# Side-chain swaps in a minibinder against a Streptococcus PRD domain-containing protein

Target sequence: MTQIVVCISEIVRLHFACDLEQDSFSFTRFITHLRYLAQRIVSGVSGGKNDAFLYEQAKTNYPKYFICTQKIVTYIKSSYAFELSLDEQVYLTIHIQRFRDNIDK

Starting binder: NKPMTSSDADRILNAFADYIEAARLGDIDALEKLLRALERAERIYKAEGNKDALRLVRIVIREVKDAIKRIRAERRRRRRRR

In silico complex, binder last:
């Protein structure tokens, strides 16, 4: 469980070549969600909806953050044989964008 | 017929993220507040003829409504089991 959170956080850190802001409100919310997601992955409990239009809009609107999300998708599939829902991929993309933009403030 | 801007998409996608968090927390008050804001946006996009934004916001509205229903049903079951 902790391994999944650490690895996802490392994927984000390496993708943007930056230190994550550990004490920001946006980072704390992201980590809290990752702990929730990790429990679902370990339990094999699929969740979320798979709306293609929503997913394509997130991809189009946030392309560089979406690429980071795809690295996370690949890691989770290869390490745990777990398919992240499209809704979860949209959520991850938006939250990576949120705290990455807060770093630049 | 008005095209969806990146600003329209950004607002709707951020509302989606807020929905996921509120639903995880079981926060019906936050979900209902979000639903009212989304329904206001829906009316504006409909009047503007912004078909893609209208389609996108309606997807999020449906998910928020479904989440409210699920959380209320779970609370009713827990009360009956006491």

All structures and binding outcomes here were computed, and none was tested by experiment.

## Ala9Met/Arg55Leu

Ala9Met/Arg55Leu yielded a candidate predicted to grip the target far less firmly than the starting binder. Ala9, in the binder's first helix, had grazed target Asn61, while Arg55, in its third helix, had rested against target Phe53. The candidate had no reliable bound structure, so neither swap could be singled out.

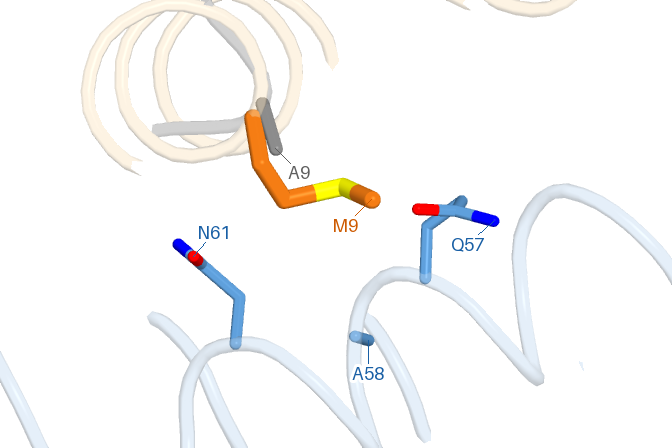
Ala9Met overlaid on the earlier pose near target Gln57, Ala58 and Asn61, with the old side chain gray, the new one orange and target residues blue. Each close-up shows one of several predicted models, with close polar atoms joined by dashes; the discussion ignores those that don't recur across predictions.

## Leu13Gln/Ala17Val/Leu56Phe

In the Leu13Gln/Ala17Val/Leu56Phe candidate, predicted recognition of the target was much poorer than in the current lead. No dependable binding arrangement emerged. In the first helix, Leu13 had nestled among target Ala58, Asn61, Tyr62 and Ile94, and Ala17 against target Tyr91 and Ile94. Third-helix Leu56 had covered target Phe53, Leu54 and Gln57. Added polarity or bulk may have disturbed this largely hydrophobic fit.

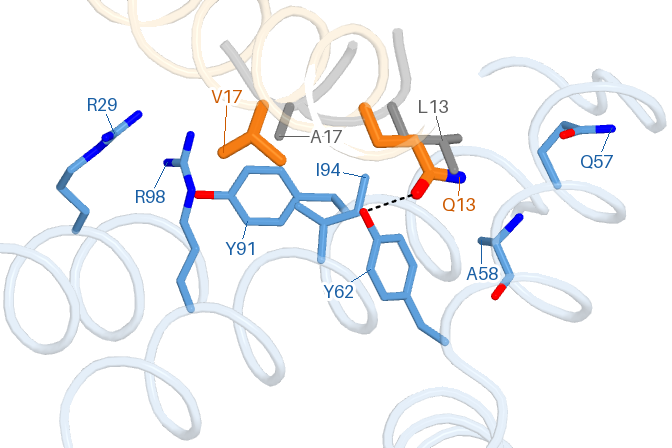
Leu13Gln and Ala17Val with target Ala58, Tyr62, Tyr91 and Ile94.

## Asp10Glu/Asn14Gln

Given Asp10Glu/Asn14Gln, the candidate was expected to surpass the current lead in binding. Both swaps lengthened a first-helix side chain by one carbon. Position 10 traded a hydrogen bond to target Tyr62 for packing against it. Gln14 kept the hydrogen bonds to target Arg98 and added others to Tyr62 and Gln97, suggesting that longer reach helped. Both swaps were carried forward.

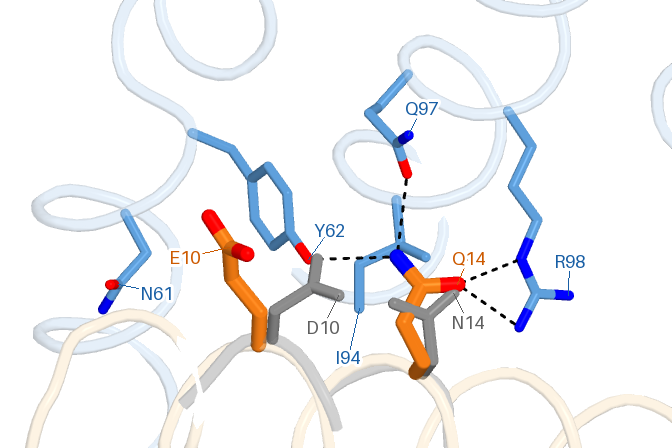
Asp10Glu and Asn14Gln with target Tyr62, Gln97 and Arg98.

## Asp52Thr/Ile59Leu

Against the current lead, Asp52Thr/Ile59Leu was predicted to make a far poorer binder. Both original third-helix residues had touched target Phe53, and Ile59 had also met target Asp51. Even the conservative Ile59Leu moves a side-chain branch, but without a trustworthy model of the complex the cause remained open.

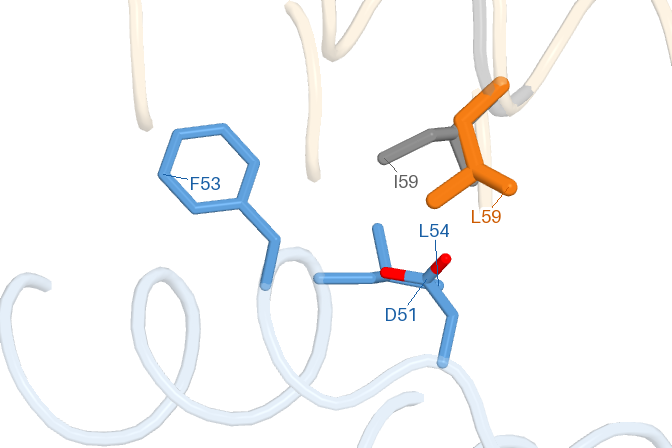
Ile59Leu overlaid on the earlier pose near target Asp51, Phe53 and Leu54.

## Leu13Phe/Glu21Asp/Glu63Arg

With Leu13Phe/Glu21Asp/Glu63Arg, modeled engagement with the target was roughly preserved. Phe13 additionally reached target Val90. First-helix Asp21 kept the salt bridge to target Arg29 and gained a hydrogen bond to Tyr91. In the third helix, Arg63 turned a like-charge encounter with target Asp87 into a salt bridge. However, binder Glu10 and Gln14 lost their interactions with target Tyr62, perhaps canceling these gains. The current lead stayed.

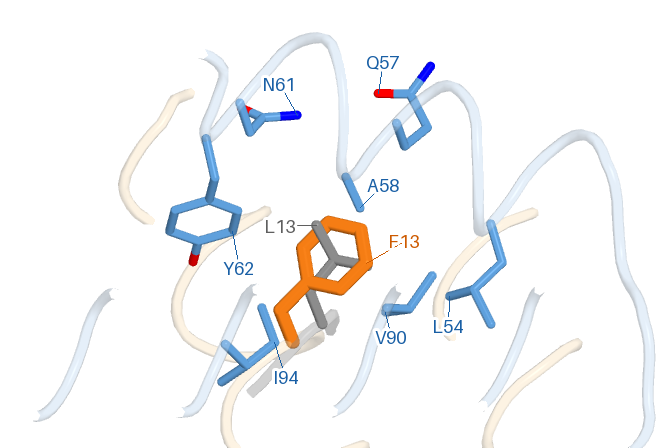
Leu13Phe with target Leu54, Tyr62, Val90 and Ile94.

## Leu13Arg/Glu21Ala/Leu56Tyr

With Leu13Arg/Glu21Ala/Leu56Tyr, the candidate was predicted to bind much less avidly than the current lead, and its placement was uncertain. The swaps put a charge into Leu13's mostly nonpolar surroundings, removed the acid paired with target Arg29, and enlarged the residue beside target Phe53. Any of these could have contributed.

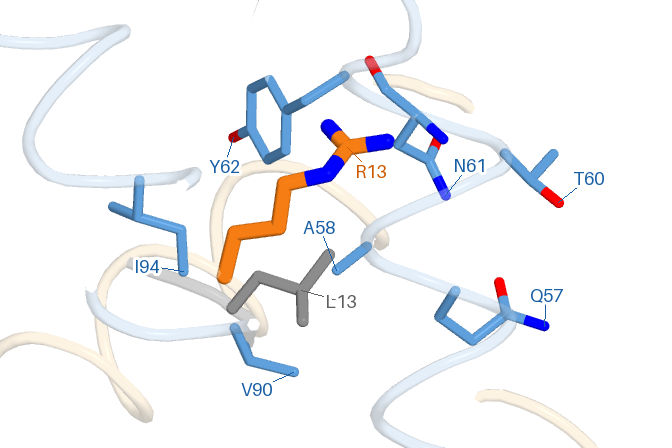
Leu13Arg overlaid on the earlier pose near target Ala58, Tyr62 and Ile94.

## Ile20Met/Glu21Asp

Ile20Met/Glu21Asp yielded a firmer predicted grip than the current lead's. Flexible Met20, in the first helix, retained contact with target Tyr91 and extended to Asp87. Asp21 kept its salt bridge to target Arg29, lay against Tyr91, and hydrogen-bonded to Tyr91 and His95. These gains apparently outweighed binder Ala17's lost contact with target Tyr91, and the pair was adopted.

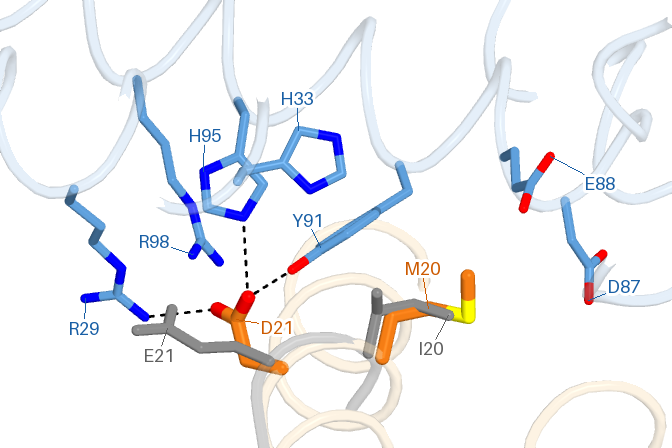
Ile20Met and Glu21Asp with target Arg29, Asp87, Tyr91 and His95.

## Glu10Ile/Arg75Lys

In the Glu10Ile/Arg75Lys candidate, computed recognition about equaled that of the current lead. Ile10 touched target Tyr62, as glutamate had, and also Asn61, so a charge seemed unnecessary there. Third-helix position 75 made no lasting target contact with either side chain. Neither swap was kept.

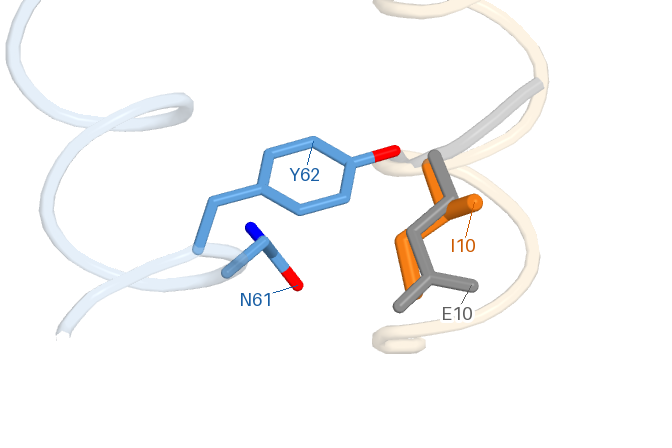
Glu10Ile with target Asn61 and Tyr62.

## Gln14Ala/Asp21Glu

Given Gln14Ala/Asp21Glu, the candidate was expected to fall short of the current lead. Ala14 kept only a backbone hydrogen bond to target Arg98, giving up glutamine's side-chain bonds to Tyr62, Gln97 and Arg98. Glu21 still paired with target Arg29 but lost Tyr91 and His95. The thinner hydrogen-bond network probably explained the decline.

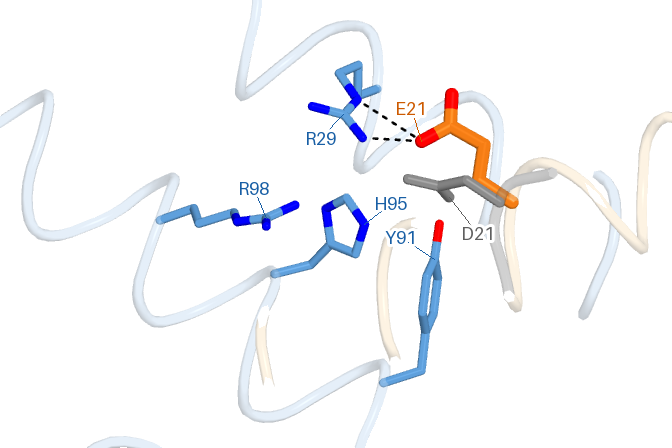
Asp21Glu with target Arg29, Tyr91 and His95.

## Leu13Ile/Asp52Asn/Leu56Phe

Against the current lead, Leu13Ile/Asp52Asn/Leu56Phe was predicted to leave a poorer binder. Ile13 exchanged contact with target Ala58 for Ile94, and neutral Asn52 no longer held against target Phe53. Phe56 kept leucine's partners, so a ring could fit there. Looser packing at position 52, or binder Phe16's separation from target Tyr91, may have mattered.

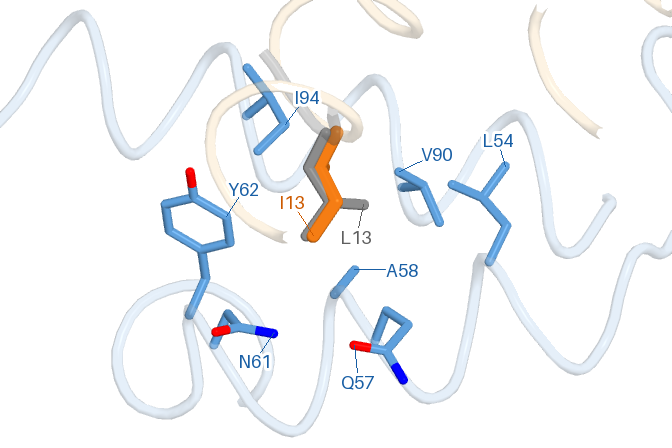
Leu13Ile with target Gln57, Ala58, Tyr62 and Ile94.

## Ala9Pro/Leu56Val/Glu63Asp

With Ala9Pro/Leu56Val/Glu63Asp, modeled engagement was impaired relative to the current lead. Pro9, like alanine, only brushed target Gln57 and Asn61, and proline can strain a helix. The shorter Val56 lost target Leu54. Asp63 formed a salt bridge with target Lys49 but remained near the like-charged Asp87. Binder Met4 and Phe16 also lost contacts, so the cost may have been distributed.

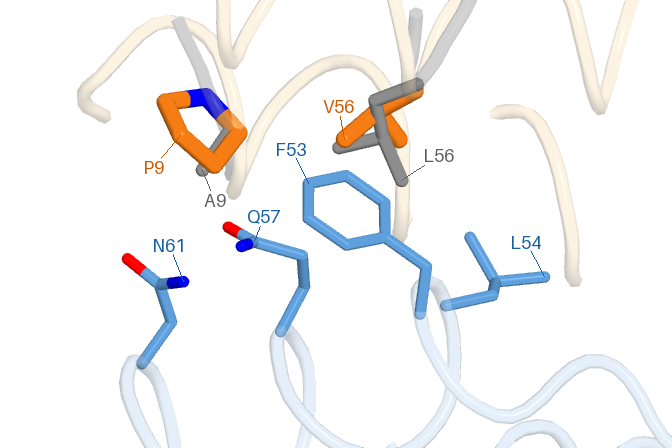
Ala9Pro and Leu56Val with target Phe53, Leu54, Gln57 and Asn61.

## Ala9Tyr/Arg55Ile

With Ala9Tyr/Arg55Ile, the candidate was expected to bind far less avidly than the current lead, and no credible complex resulted. A large ring replaced the methyl group near target Gln57 and Asn61, and a short, branched residue replaced the long arginine against target Phe53. Crowding or lost packing was plausible, though neither was isolated.

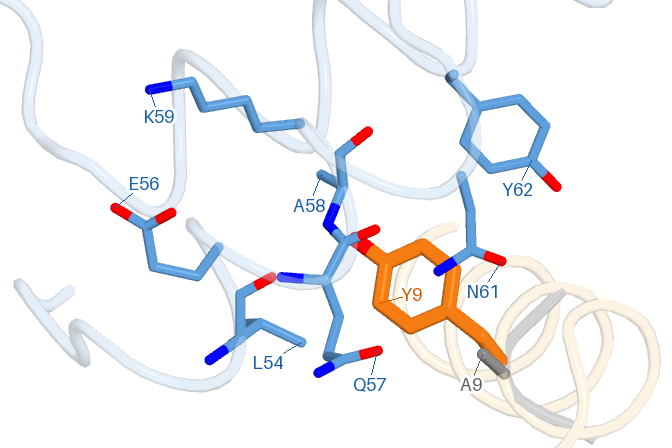
Ala9Tyr overlaid on the earlier pose near target Gln57, Ala58 and Asn61.

## Asp21Arg/Arg24Glu/Glu63Arg

Asp21Arg/Arg24Glu/Glu63Arg yielded a candidate predicted to grip more firmly than the current lead. First-helix Glu24 kept arginine's contact with target Tyr36 while adding a hydrogen bond to His33 and a salt bridge to Arg40. Arg63 again paired with target Asp87. Arg21 gave up the salt bridge to target Arg29, lying against it despite their like charges, and made a backbone hydrogen bond with Tyr91. The new charge pairs may have outweighed that repulsion. All three swaps were carried forward.

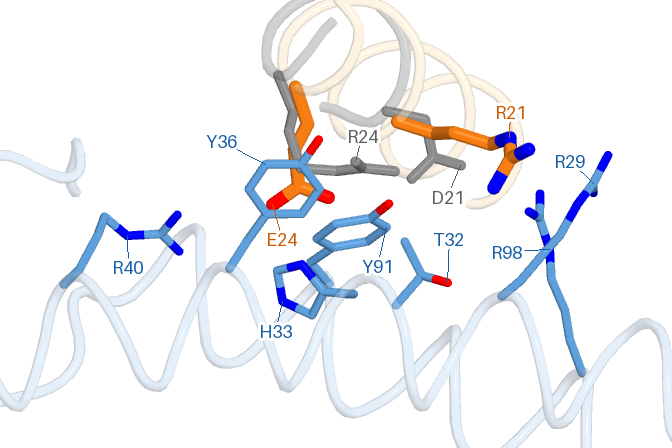
Asp21Arg and Arg24Glu with target Arg29, His33, Tyr36, Arg40 and Tyr91.

## Ala9Tyr/Asp52Ile/Arg55Tyr

In the Ala9Tyr/Asp52Ile/Arg55Tyr candidate, predicted recognition was far poorer than in the current lead. The swaps again added bulk near target Gln57 and Asn61, and altered Asp52 and Arg55, both binder residues flanking target Phe53. The bound arrangement was too uncertain to assign a cause.

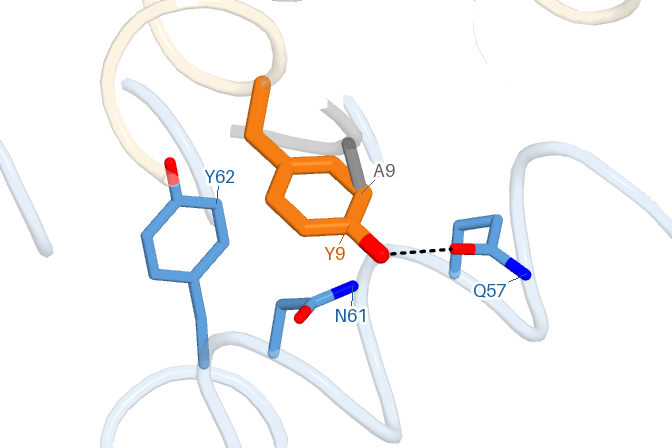
Ala9Tyr with target Gln57, Asn61 and Tyr62.

## Ala9Leu/Ala17Leu/Ile59Ala

Given Ala9Leu/Ala17Leu/Ile59Ala, binding was expected to fall far short of the current lead's. Leu9 pressed more closely against target Gln57 and Asn61, and Leu17 kept alanine's partners, target Tyr91 and Ile94. Ala59 lost target Phe53 and only skimmed Asp51. Binder Met4, Glu10 and Leu13 each lost a contact, although others formed. The larger residues may have displaced the first helix while the smaller one left a gap.

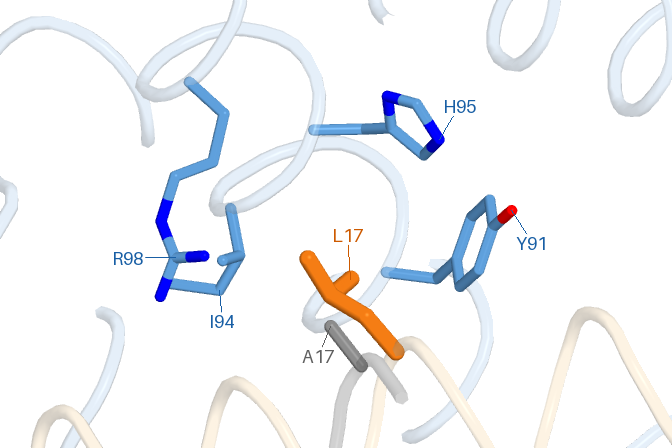
Ala17Leu with target Tyr91, Ile94, His95 and Arg98.

## Glu24Asn/Arg55Tyr

Against the current lead, Glu24Asn/Arg55Tyr was predicted to make a poorer binder. Tyr55 still met target Phe53. Shorter, uncharged Asn24 retained target Tyr36 but lost the hydrogen bond to His33 and the salt bridge to Arg40, the likelier source of the decline.

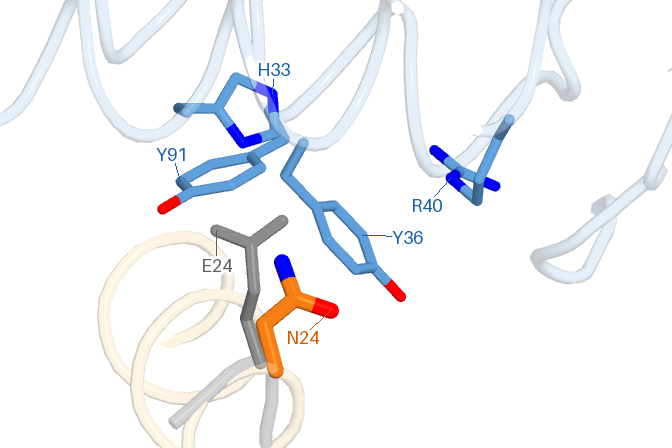
Glu24Asn with target His33, Tyr36 and Arg40.

## What the predictions favor

The best design carried Asp10Glu/Asn14Gln/Ile20Met/Glu21Arg/Arg24Glu/Glu63Arg relative to the start. Its interface was modeled with confidence, and its predicted binding was far better than the starting binder's.

Final binder: NKPMTSSDAERILQAFADYMRAAELGDIDALEKLLRALERAERIYKAEGNKDALRLVRIVIRRVKDAIKRIRAERRRRRRRR

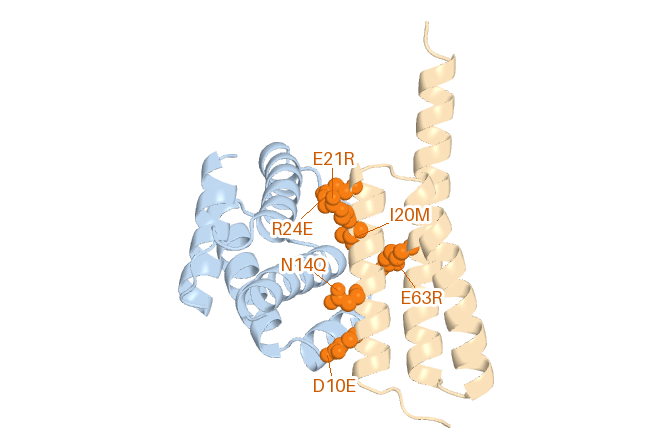
The final complex, with the target pale blue, the binder pale orange and side chains differing from the start as orange spheres.

The predictions favored a hydrophobic center, with binder Leu13, Phe16, Ala17 and Met20 spanning target Leu54, Ala58, Tyr62, Val90, Tyr91 and Ile94. Beside it, binder Asp52, Arg55, Leu56 and Ile59 surrounded target Phe53.

Around this center, they favored polar side chains with matching reach and charge: glutamine at binder position 14 for target Tyr62, Gln97 and Arg98, glutamate at 24 for His33 and Arg40, and arginine at 63 for Asp87. Binder Asp18 and Asp66 supplied salt bridges to target Arg98 and Lys49. Position 10 tolerated glutamate or isoleucine, and position 21 appeared in improved candidates with either charge.

Candidates fared worse when they enlarged binder Ala9 or Ala17, made position 13 polar, shortened 14 or 24, or altered the residues around target Phe53. Because every swap was tested alongside others, these preferences remained inferences about individual positions.